Mutating a minibinder against D,D-heptose 1,7-bisphosphate phosphatase

The target is D,D-heptose 1,7-bisphosphate phosphatase from Alteromonadaceae.

Target sequence: MKAKAFFLDRDGVINIDHGYISSPDSFDFVPGVFDACRTIRKNGYEIIVVTNQSGIARGYYDETAFMSLTTWMLGEFEKERVNIKAVKYCPHHSKHGEGKYLLDCSCRKPEPGMLLEAAEQFDISLSESVMVGDKLSDIEAGRRAGISHLYKIGKDEENKENDYVTRDNLHDVVIHFFSHSDK

Starting binder sequence: GKFAEALAAFLEMTKRGLSAENAAENAITLAVYPRAKKPKTKRELMVEFQEEVKDALKNNKGYSDEQKKDLEELIKQFQIEIDKVEEEIKRAQ

A model of the two together, with the target as the first chain:
């Protein structure tokens, strides 16, 4: 039986997006995120974080700093009894990358690479899974990956595809999805 | 190398309260999986990480008794899964 997942952007969904966050000192969890994630887990969904980290490409911090911050973040989720299945990140940028990070890759959202890799790695049904992000590039990555349930956090924007739902925060996304899901 | 980085992340994750299973999954995903230039099978990842753990225990890098217990249990769990995968490969040949 294939697993189901919520794919969550980090910045703007899990934490307040202060820009190029690389340490716990500047990492502020969005209010209600732990309650939302507990509900996701209680309903049998895995949680997988998928994040563009162009600060690495730009040289503002390195992969070691990102891994250290991520280990701290996972510890904070564990204190809140939330299991995060995995964290996927893209350190590349096609224009602002330094050295090996200057790359037109398949993993930087809106490319679906991180989502497709996670689905293969963890045997996830993308059609039964949810994508939550605060940017249209997150929605487009989810669309390209074949995720059926797309949520955008933030202001309602013009959406000609009419294929995503806008909510204020992850907690409201979770309430909406589980109130309207036929699964 | 990348498996040594995965081991360091694993130990920090278990120190912060993650189960050994969750810590191993996250550590491999962060430190090993994205840096592999060629696709690696789940078996290959388990074998390589298990060998890194065995080397770390043999070299006595100052691990606490609790850390040694976690690492020894991880070796046993990975060996069970490796043996299952190898048996399936034999039957497919």
């Amino acid at each position: 039986m294939k697993a189901k997942a919520f794919f969550l952007d980090r910045d703007g969904v899990i934490n307040i997006d202060h820009g190029y966050i690389s340490s716990p000192d500047s990492f502020d969890f969005v209010p209600g995120v732990f309650d939302a994630c507990r509900t996701i887990r209680k309903n049998g969904y895995e949680i997988i974080v998928v994040t563009n980290q162009s600060g690495i490409a730009r040289g503002y911090y390195d992969e070691t700093a990102f891994m250290s911050l991520t280990t701290w973040m996972l510890g904070e989720f564990e204190k809140e009894r939330v299991n995060i299945k995995a964290v996927k990140y893209c350190p590349h940028h096609s224009k602002h990358g330094e050295g090996k990070y200057l790359l037109d890759c398949s993993c930087r959202k809106p490319e679906p690479g991180m989502l497709l890799e996670a689905a293969e790695q963890f045997d996830i049904s993308l059609s039964e899974s949810v994508m939550v992000g605060d940017k249209l590039s997150d929605i487009e990555a989810g669309r390209r990956a074949g995720i059926s349930h797309l949520y955008k956090i933030g202001k309602d924007e013009e959406n000609k595809e009419n294929d995503y739902v806008t909510r204020d925060n992850l907690h409201d996304v979770v309430i909406h999805f589980f109130s309207h899901s036929d699964k | 190398g990348k498996f040594a980085e995965a081991l360091a992340a694993f130990l920090e994750m278990t120190k912060r309260g993650l189960s050994a299973e969750n810590a191993a999954e996250n550590a491999i995903t962060l430190a090993v999986y994205p840096r592999a230039k060629k696709p690696k099978t789940k078996r290959e990842l388990m074998v390589e990480f298990q060998e890194e753990v065995k080397d770390a225990l043999k070299n006595n890098k100052g691990y606490s008794d609790e850390q040694k217990k976690d690492l020894e249990e991880l070796i046993k769990q990975f060996q069970i899964e490796i043996d299952k995968v190898e048996e399936e490969i034999k039957r497919a040949q």

Every complex described here is a computed model, and every binding outcome is a prediction rather than a measurement.

Problem. Give a verdict on L18I + N26H + Y33R against the starting binder: is predicted binding tighter, looser or the same?

Solution. Far looser, with no reliable pose. Originally, binder Leu18 rests on target Leu74 and Glu78, and binder Tyr33 on target Glu117 and Gln121. Binder Asn26 touches target Leu74 and hydrogen bonds to the backbone of Ile84 and Lys85. A histidine ring may not reproduce those bonds, but any of the mutations could be responsible.

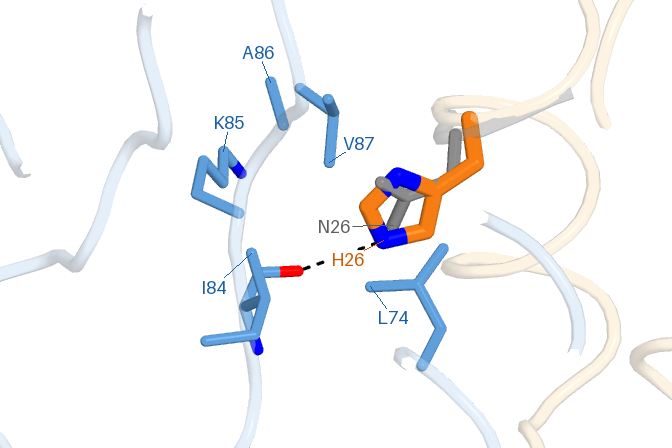
N26H near target Leu74, Ile84 and Lys85, with the old side chain gray, the new one orange and target residues blue. Here and below, any dashes link polar atoms that lie close in one sampled model; the text follows the consensus of the predictions, so the two can differ.

Problem. Is E12D + G17N + A31L predicted to bind better than, worse than or the same as the running best?

Solution. Far worse. Binder Glu12 had lain against target Thr71, loop residue Gly17 had grazed target Glu78, and Ala31 had met target Met67. Aspartate shortens the first side chain, while the other mutations add bulk where room may be scarce. The candidate cannot be placed with confidence, so these remain guesses.

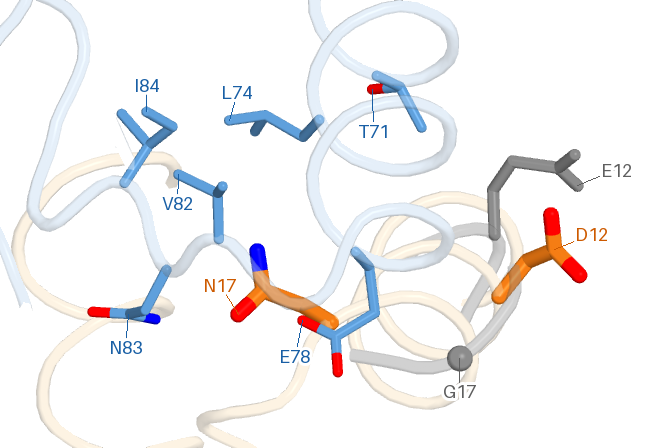
G17N and E12D laid onto the earlier pose, near target Thr71, Leu74 and Glu78.

Problem. What is the expected affinity change for M13I + N26D + Y33E?

Solution. A large decrease, and no convincing complex forms. Branched isoleucine may fit target Thr71 and Leu74 less well than the binder's flexible Met13. Binder Asp26 lacks the amide that can donate hydrogen bonds to the target backbone, and binder Glu33 would bring a like charge toward target Glu117. Their separate effects are unknown.

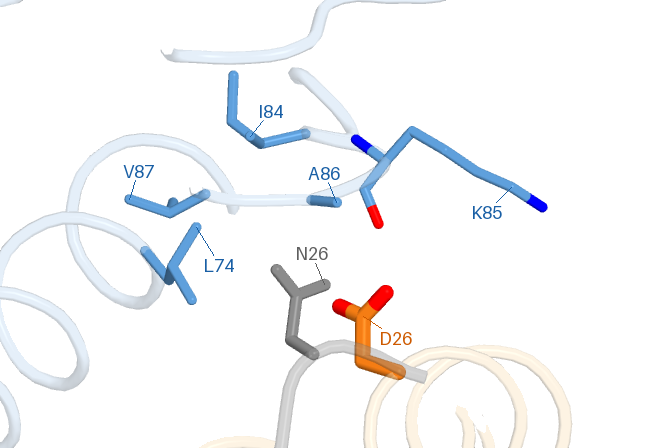
N26D laid onto the earlier pose, beside target Leu74, Ile84 and Lys85.

Problem. Does the M46F candidate hold the target more tightly in the model?

Solution. Seemingly not; its predicted grip loosens. Position 46, in the binder's third helix, makes no lasting target contact as either residue. Binder Tyr33 gains packing against target Lys88, so the contacts do not explain the loss. The rigid ring might disturb the binder's own packing.

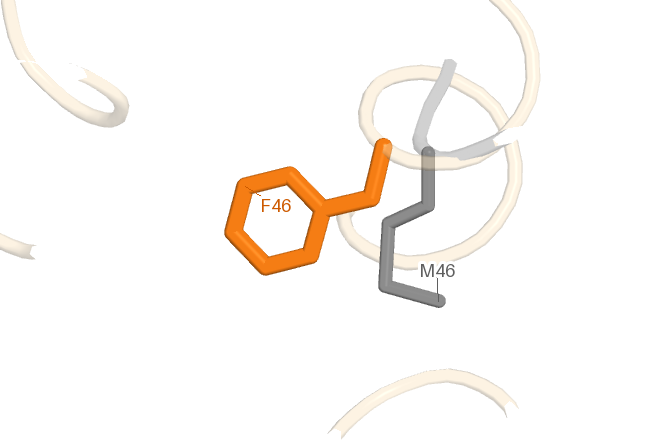
M46F, with no target residue close enough to draw.

Problem. Is any binding penalty predicted from E5A + E25K + K40N?

Solution. None; it is a large bonus, and this candidate becomes the running best. In the binder's first helix, Glu5 had only brushed target Met67. Now Ala5 sits against target Thr64 and neighbouring Ala6 meets target Met67, suggesting that a small side chain lets the helix settle closer. In the binder's fourth helix, Arg91 gains a salt bridge to target Glu120, although binder Glu88 also comes near that like charge.

Not everything looks helpful: binder position 25 trades packing on target Phe122 for a positive charge near target Lys85. Binder position 40 has no steady contact before or after. No single mutation can take the credit, and all are carried forward.

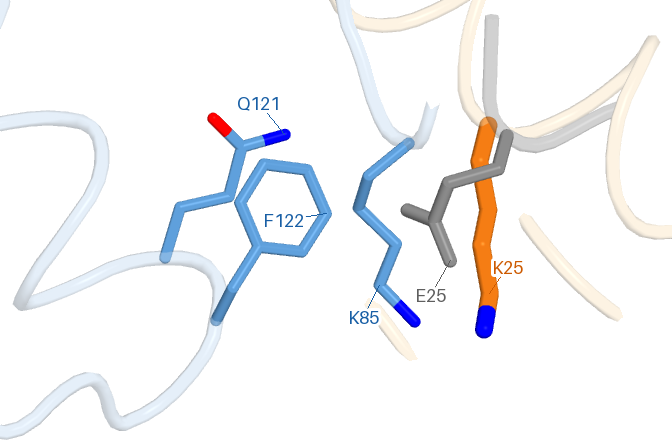
E25K beside target Lys85, Gln121 and Phe122.

Problem. Give a verdict on N26L: tighter, looser or the same predicted binding?

Solution. Far looser, and the pose becomes uncertain. Leucine is about the size of asparagine and could in principle still meet target Leu74, but its side chain cannot hydrogen bond to the backbone of target Ile84 and Lys85. This lone mutation suggests that the polar amide of binder Asn26 anchors the interface.

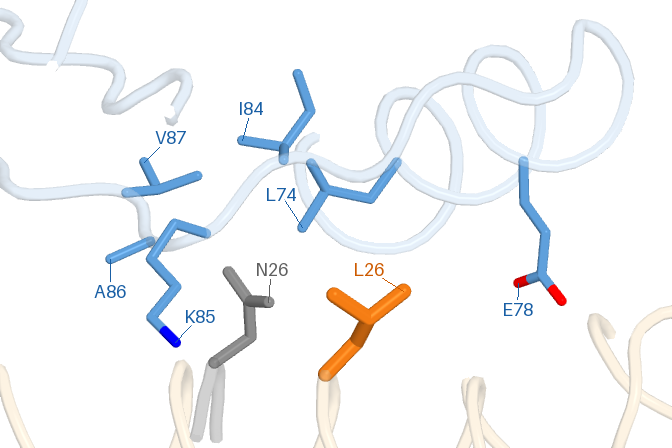
N26L near target Leu74, Ile84 and Lys85.

Problem. Is E12L + G17Y + Y33L expected to be better, worse or the same for binding?

Solution. Far worse, with no dependable placement. The mutations replace the binder side chains lying on target Thr71 and on Glu117 and Gln121, and put a large ring in the loop near target Glu78. Glycine allows backbone turns that tyrosine resists, so loop strain is one possible cause.

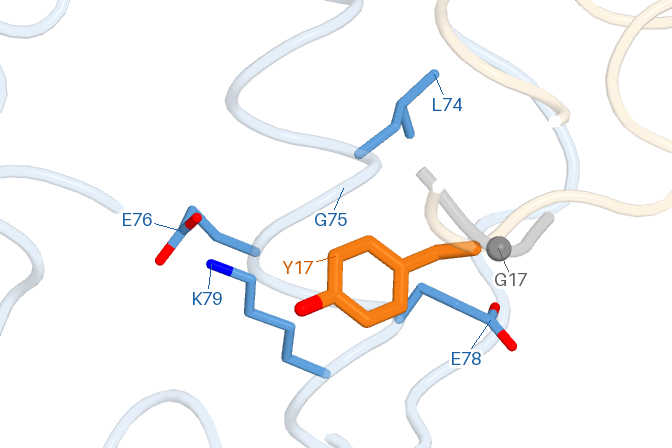
G17Y laid onto the earlier pose, near target Gly75, Glu78 and Lys79.

Problem. What affinity change is expected for A5L + L18I + T29D?

Solution. A large decrease. Binder Leu5 reaches target Met67 as well as Thr64, but binder Ala6 loses Met67. Binder Ile18 keeps the contacts leucine had. Binder Asp29 retains the hydrogen bond to target Gln121 and adds a salt bridge to Lys88, while giving up Ala86. Perhaps the larger Leu5 props the first helix away; in any case, a new salt bridge does not guarantee a gain.

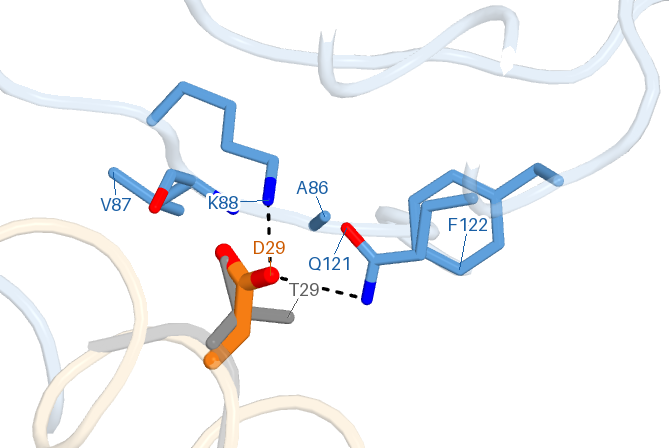
T29D among target Ala86, Lys88 and Gln121.

Problem. Is N26Q + T29L + Y33N predicted to hold on more tightly?

Solution. Seemingly not; its grip loosens greatly, and no trustworthy pose emerges. All these mutations lie in the binder's second helix. Gln26 keeps an amide but may overshoot the target backbone, Leu29 lacks the hydroxyl for bonding to target Gln121, and Asn33 offers target Glu117 and Gln121 less surface than tyrosine. Any of these could contribute.

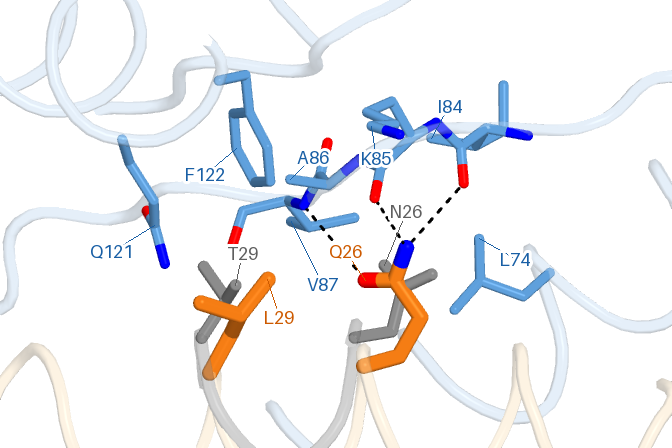
N26Q and T29L near target Ile84, Lys85, Ala86 and Gln121.

Problem. Any computed binding penalty from L18R + L30F + E88N?

Solution. Yes, a heavy one. Binder Arg18 exchanges packing on target Leu74 and Glu78 for a hydrogen bond to the Ile84 backbone. Binder Phe30 keeps target Met67, Thr70 and Val87 but loses Tyr89, while binder Asn88 hydrogen bonds to target Glu120. In the first helix, binder Ala6, Met13 and Arg16 lose target Met67, Leu74 and Gly75, respectively. The lost packing plausibly outweighs the new polar bonds.

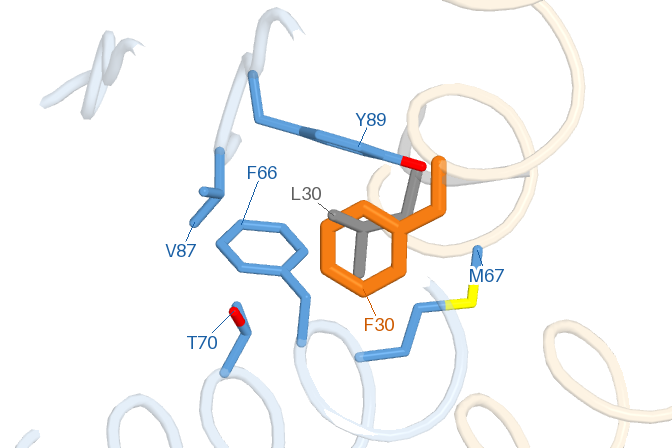
L30F among target Met67, Thr70, Val87 and Tyr89.

Problem. Give a verdict on E88Q: is modelled binding tighter, looser or the same?

Solution. Tighter, and E88Q joins the running best. Binder Glu88 had pressed a negative charge against target Glu120. Glutamine keeps the packing without the charge, which probably relieves repulsion. Asparagine also removed that charge in the previous candidate, where the accompanying mutations may have hidden any benefit.

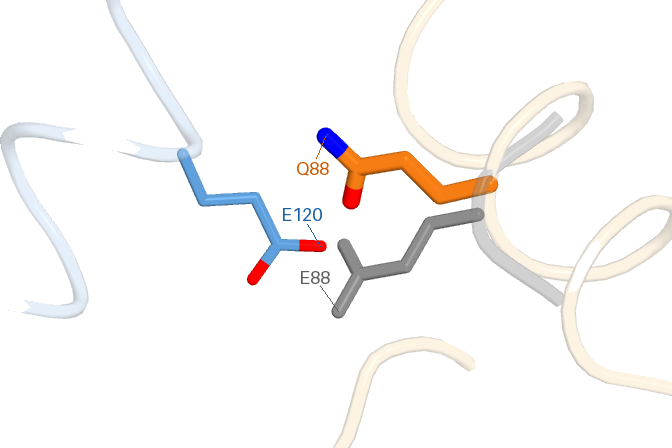
E88Q beside target Glu120.

Problem. Compared with the running best, is K42I predicted to bind better, worse or the same?

Solution. Far worse. Lys42, in the binder's third helix, forms a salt bridge with target Glu117, whereas isoleucine makes no lasting contact. Binder Ala9 and Leu30 also lose target Met67. Binder Asn26 switches its backbone bonding from target Ile84 to Lys85 and Val87, and the backbone of binder Pro34 bonds to target His92. The salt bridge appears to help hold the wider interface in register.

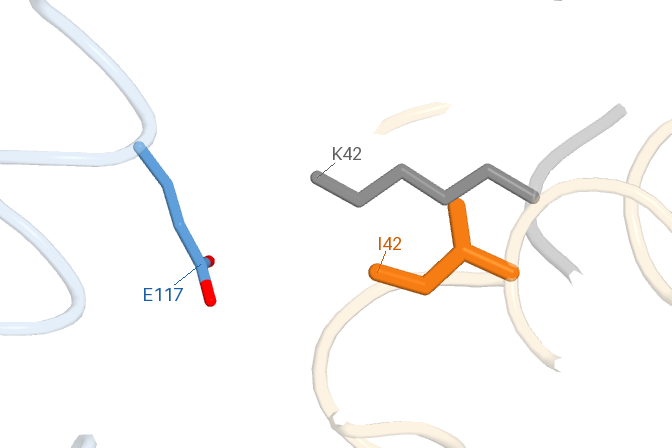
K42I beside target Glu117.

Problem. What is the expected affinity change for N22Q?

Solution. A large decrease. Asn22, in the binder's second helix, hydrogen bonds to target Asn83, but Gln22 only skims target Glu78. The binder shifts, and its Leu30 loses target Met67. Since both side chains end in an amide, length seems to be what matters.

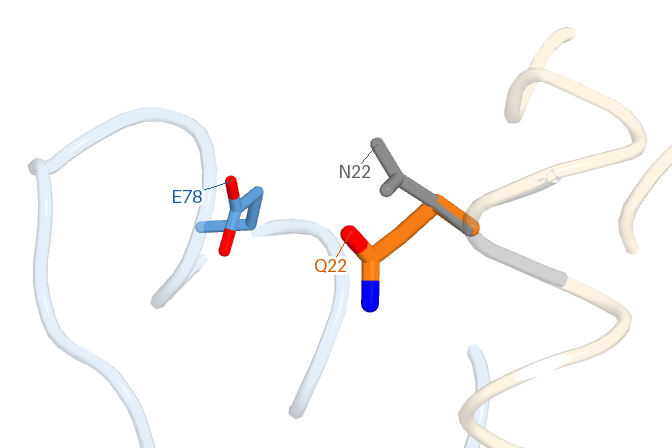
N22Q near target Glu78, with the old binder laid onto the new pose.

Problem. Does E81A tighten the modelled hold on the target?

Solution. Seemingly not; the predicted grip stays similar, and the mutation is not kept. Glu81, in the binder's fourth helix, makes only glancing contact with target Gln121, so alanine probably gives up little by losing it.

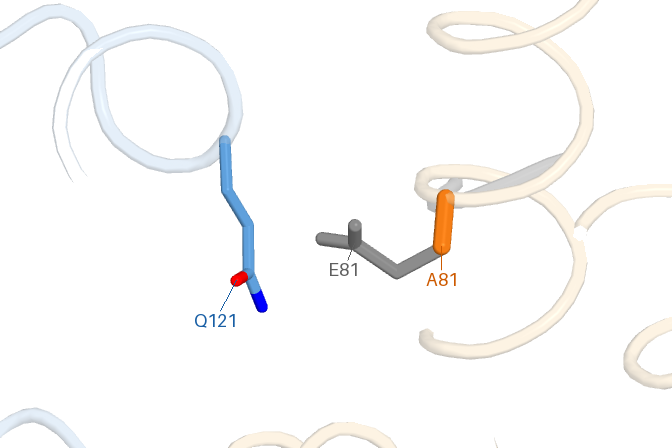
E81A near target Gln121.

Problem. Any predicted binding penalty from M13E + G17N + K84F?

Solution. Yes, a large one, leaving the binder without a credible pose. Binder Glu13 puts a charge where methionine lay on target Thr71 and hydrophobic Leu74, which could be costly. Binder Gly17 and Lys84 had scarcely reached target Glu78 and Gln121, respectively, but their replacements cannot be cleared of blame.

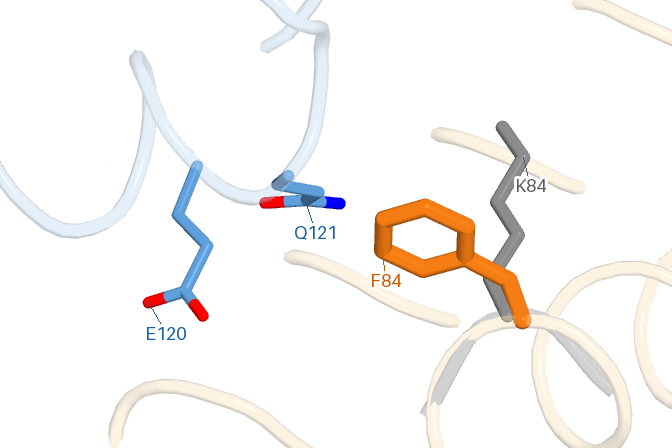
K84F laid onto the earlier pose, near target Glu120 and Gln121.

Problem. Give a verdict on A5S + L30Y + Y33Q: tighter, looser or the same predicted binding?

Solution. Far looser. Binder Tyr30 keeps target Met67 and Tyr89 but loses Thr70 and Val87. Binder Gln33 leaves target Glu117 and Gln121 for Lys88 and a hydrogen bond to the Tyr89 backbone. Binder Ser5 merely grazes target Thr64, and binder Ala6 loses target Met67. As with phenylalanine, a ring at position 30 seems to fit less fully than leucine, though neither is tested alone.

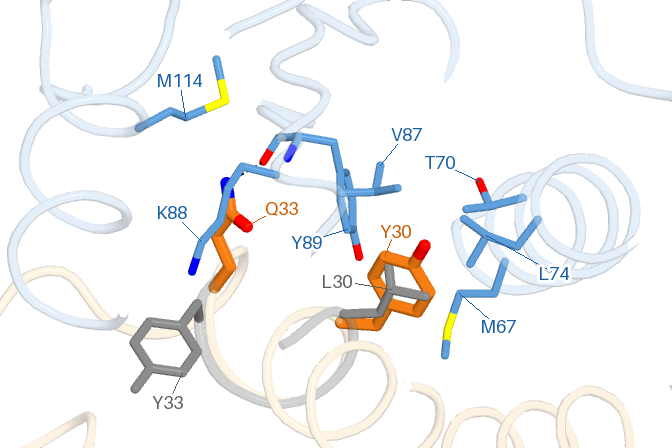
L30Y and Y33Q among target Met67, Thr70, Val87, Lys88 and Tyr89.

Problem. Is M46L better, worse or the same as the running best in predicted binding?

Solution. About the same, so binder Met46 stays. Neither side chain steadily engages the target. Taken with M46F, this suggests that the position accepts an aliphatic side chain more readily than an aromatic one.

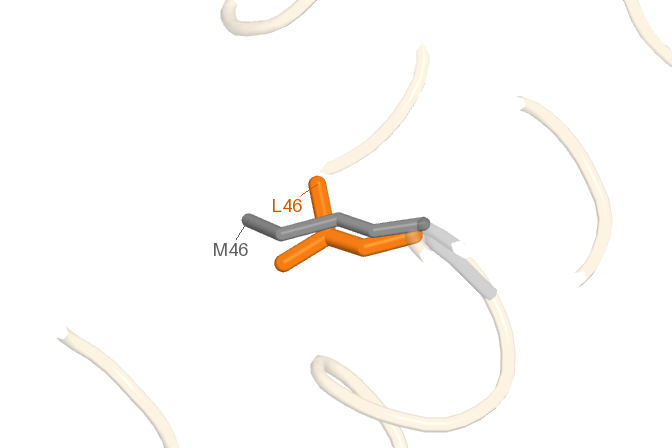
M46L, with no target residue near enough to show.

Problem. What affinity change is expected for A6G + E12D + N26D?

Solution. A large decrease, with no well-defined complex. Binder Gly6 lacks the methyl group that met target Met67 and may weaken the helix, while binder Asp12 has less reach toward target Thr71. Binder Asp26 loses the amide that bonded to the target Ile84 backbone. That loss is a likely contributor given N26L, though it is not isolated here.

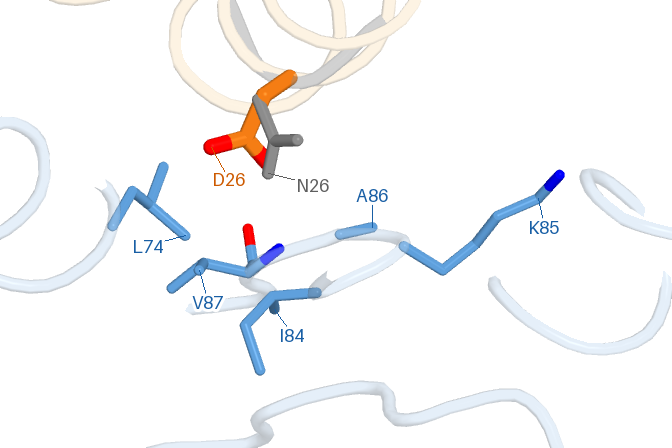
N26D laid onto the earlier pose, near target Leu74, Ile84 and Val87.

The best design overall carries E5A + E25K + K40N + E88Q. It is predicted to bind far better than the start, and its interface is modelled with confidence.

Final binder sequence: GKFAAALAAFLEMTKRGLSAENAAKNAITLAVYPRAKKPNTKRELMVEFQEEVKDALKNNKGYSDEQKKDLEELIKQFQIEIDKVEEQIKRAQ

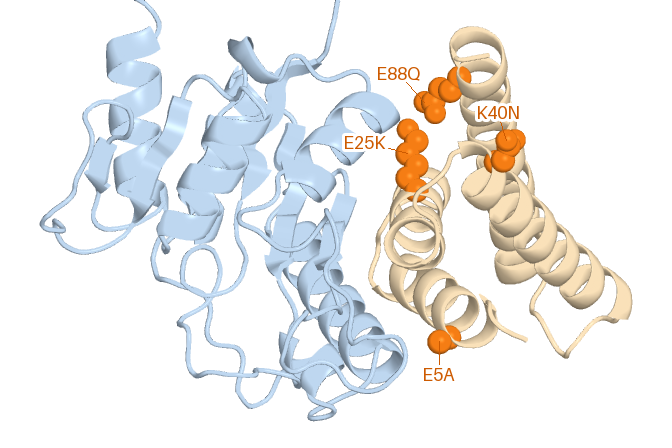
The final complex, with the target pale blue, the binder pale orange and side chains that differ from the start as orange spheres.

The predictions favor a binder whose second helix combines precise polar contacts with compact hydrophobic packing. Binder Asn22 bonds to target Asn83 and binder Asn26 to the target Ile84 backbone; lengthening the first or making the second hydrophobic is costly even alone. Binder Thr29 bonds to target Gln121, Leu30 fits among target Met67, Thr70, Val87 and Tyr89, and Tyr33 covers target Glu117 and Gln121.

Along the first helix and its loop, they favor small residues at binder positions 5, 6 and 9, near target Thr64 and Met67. Binder Glu12 and Arg16 lie on target Thr71, and hydrophobic Met13 and Leu18 on target Leu74. These packing preferences are less certain, since they rest on modelled contacts and combined mutations.

Facing the target's acidic residues, the predictions favor a positive binder Lys42 by target Glu117 and a neutral binder Gln88 by target Glu120. They argue against replacing the anchoring asparagines, breaking the Lys42 salt bridge, placing a ring at binder position 46 or probably 30, and trading established packing for new polar bonds.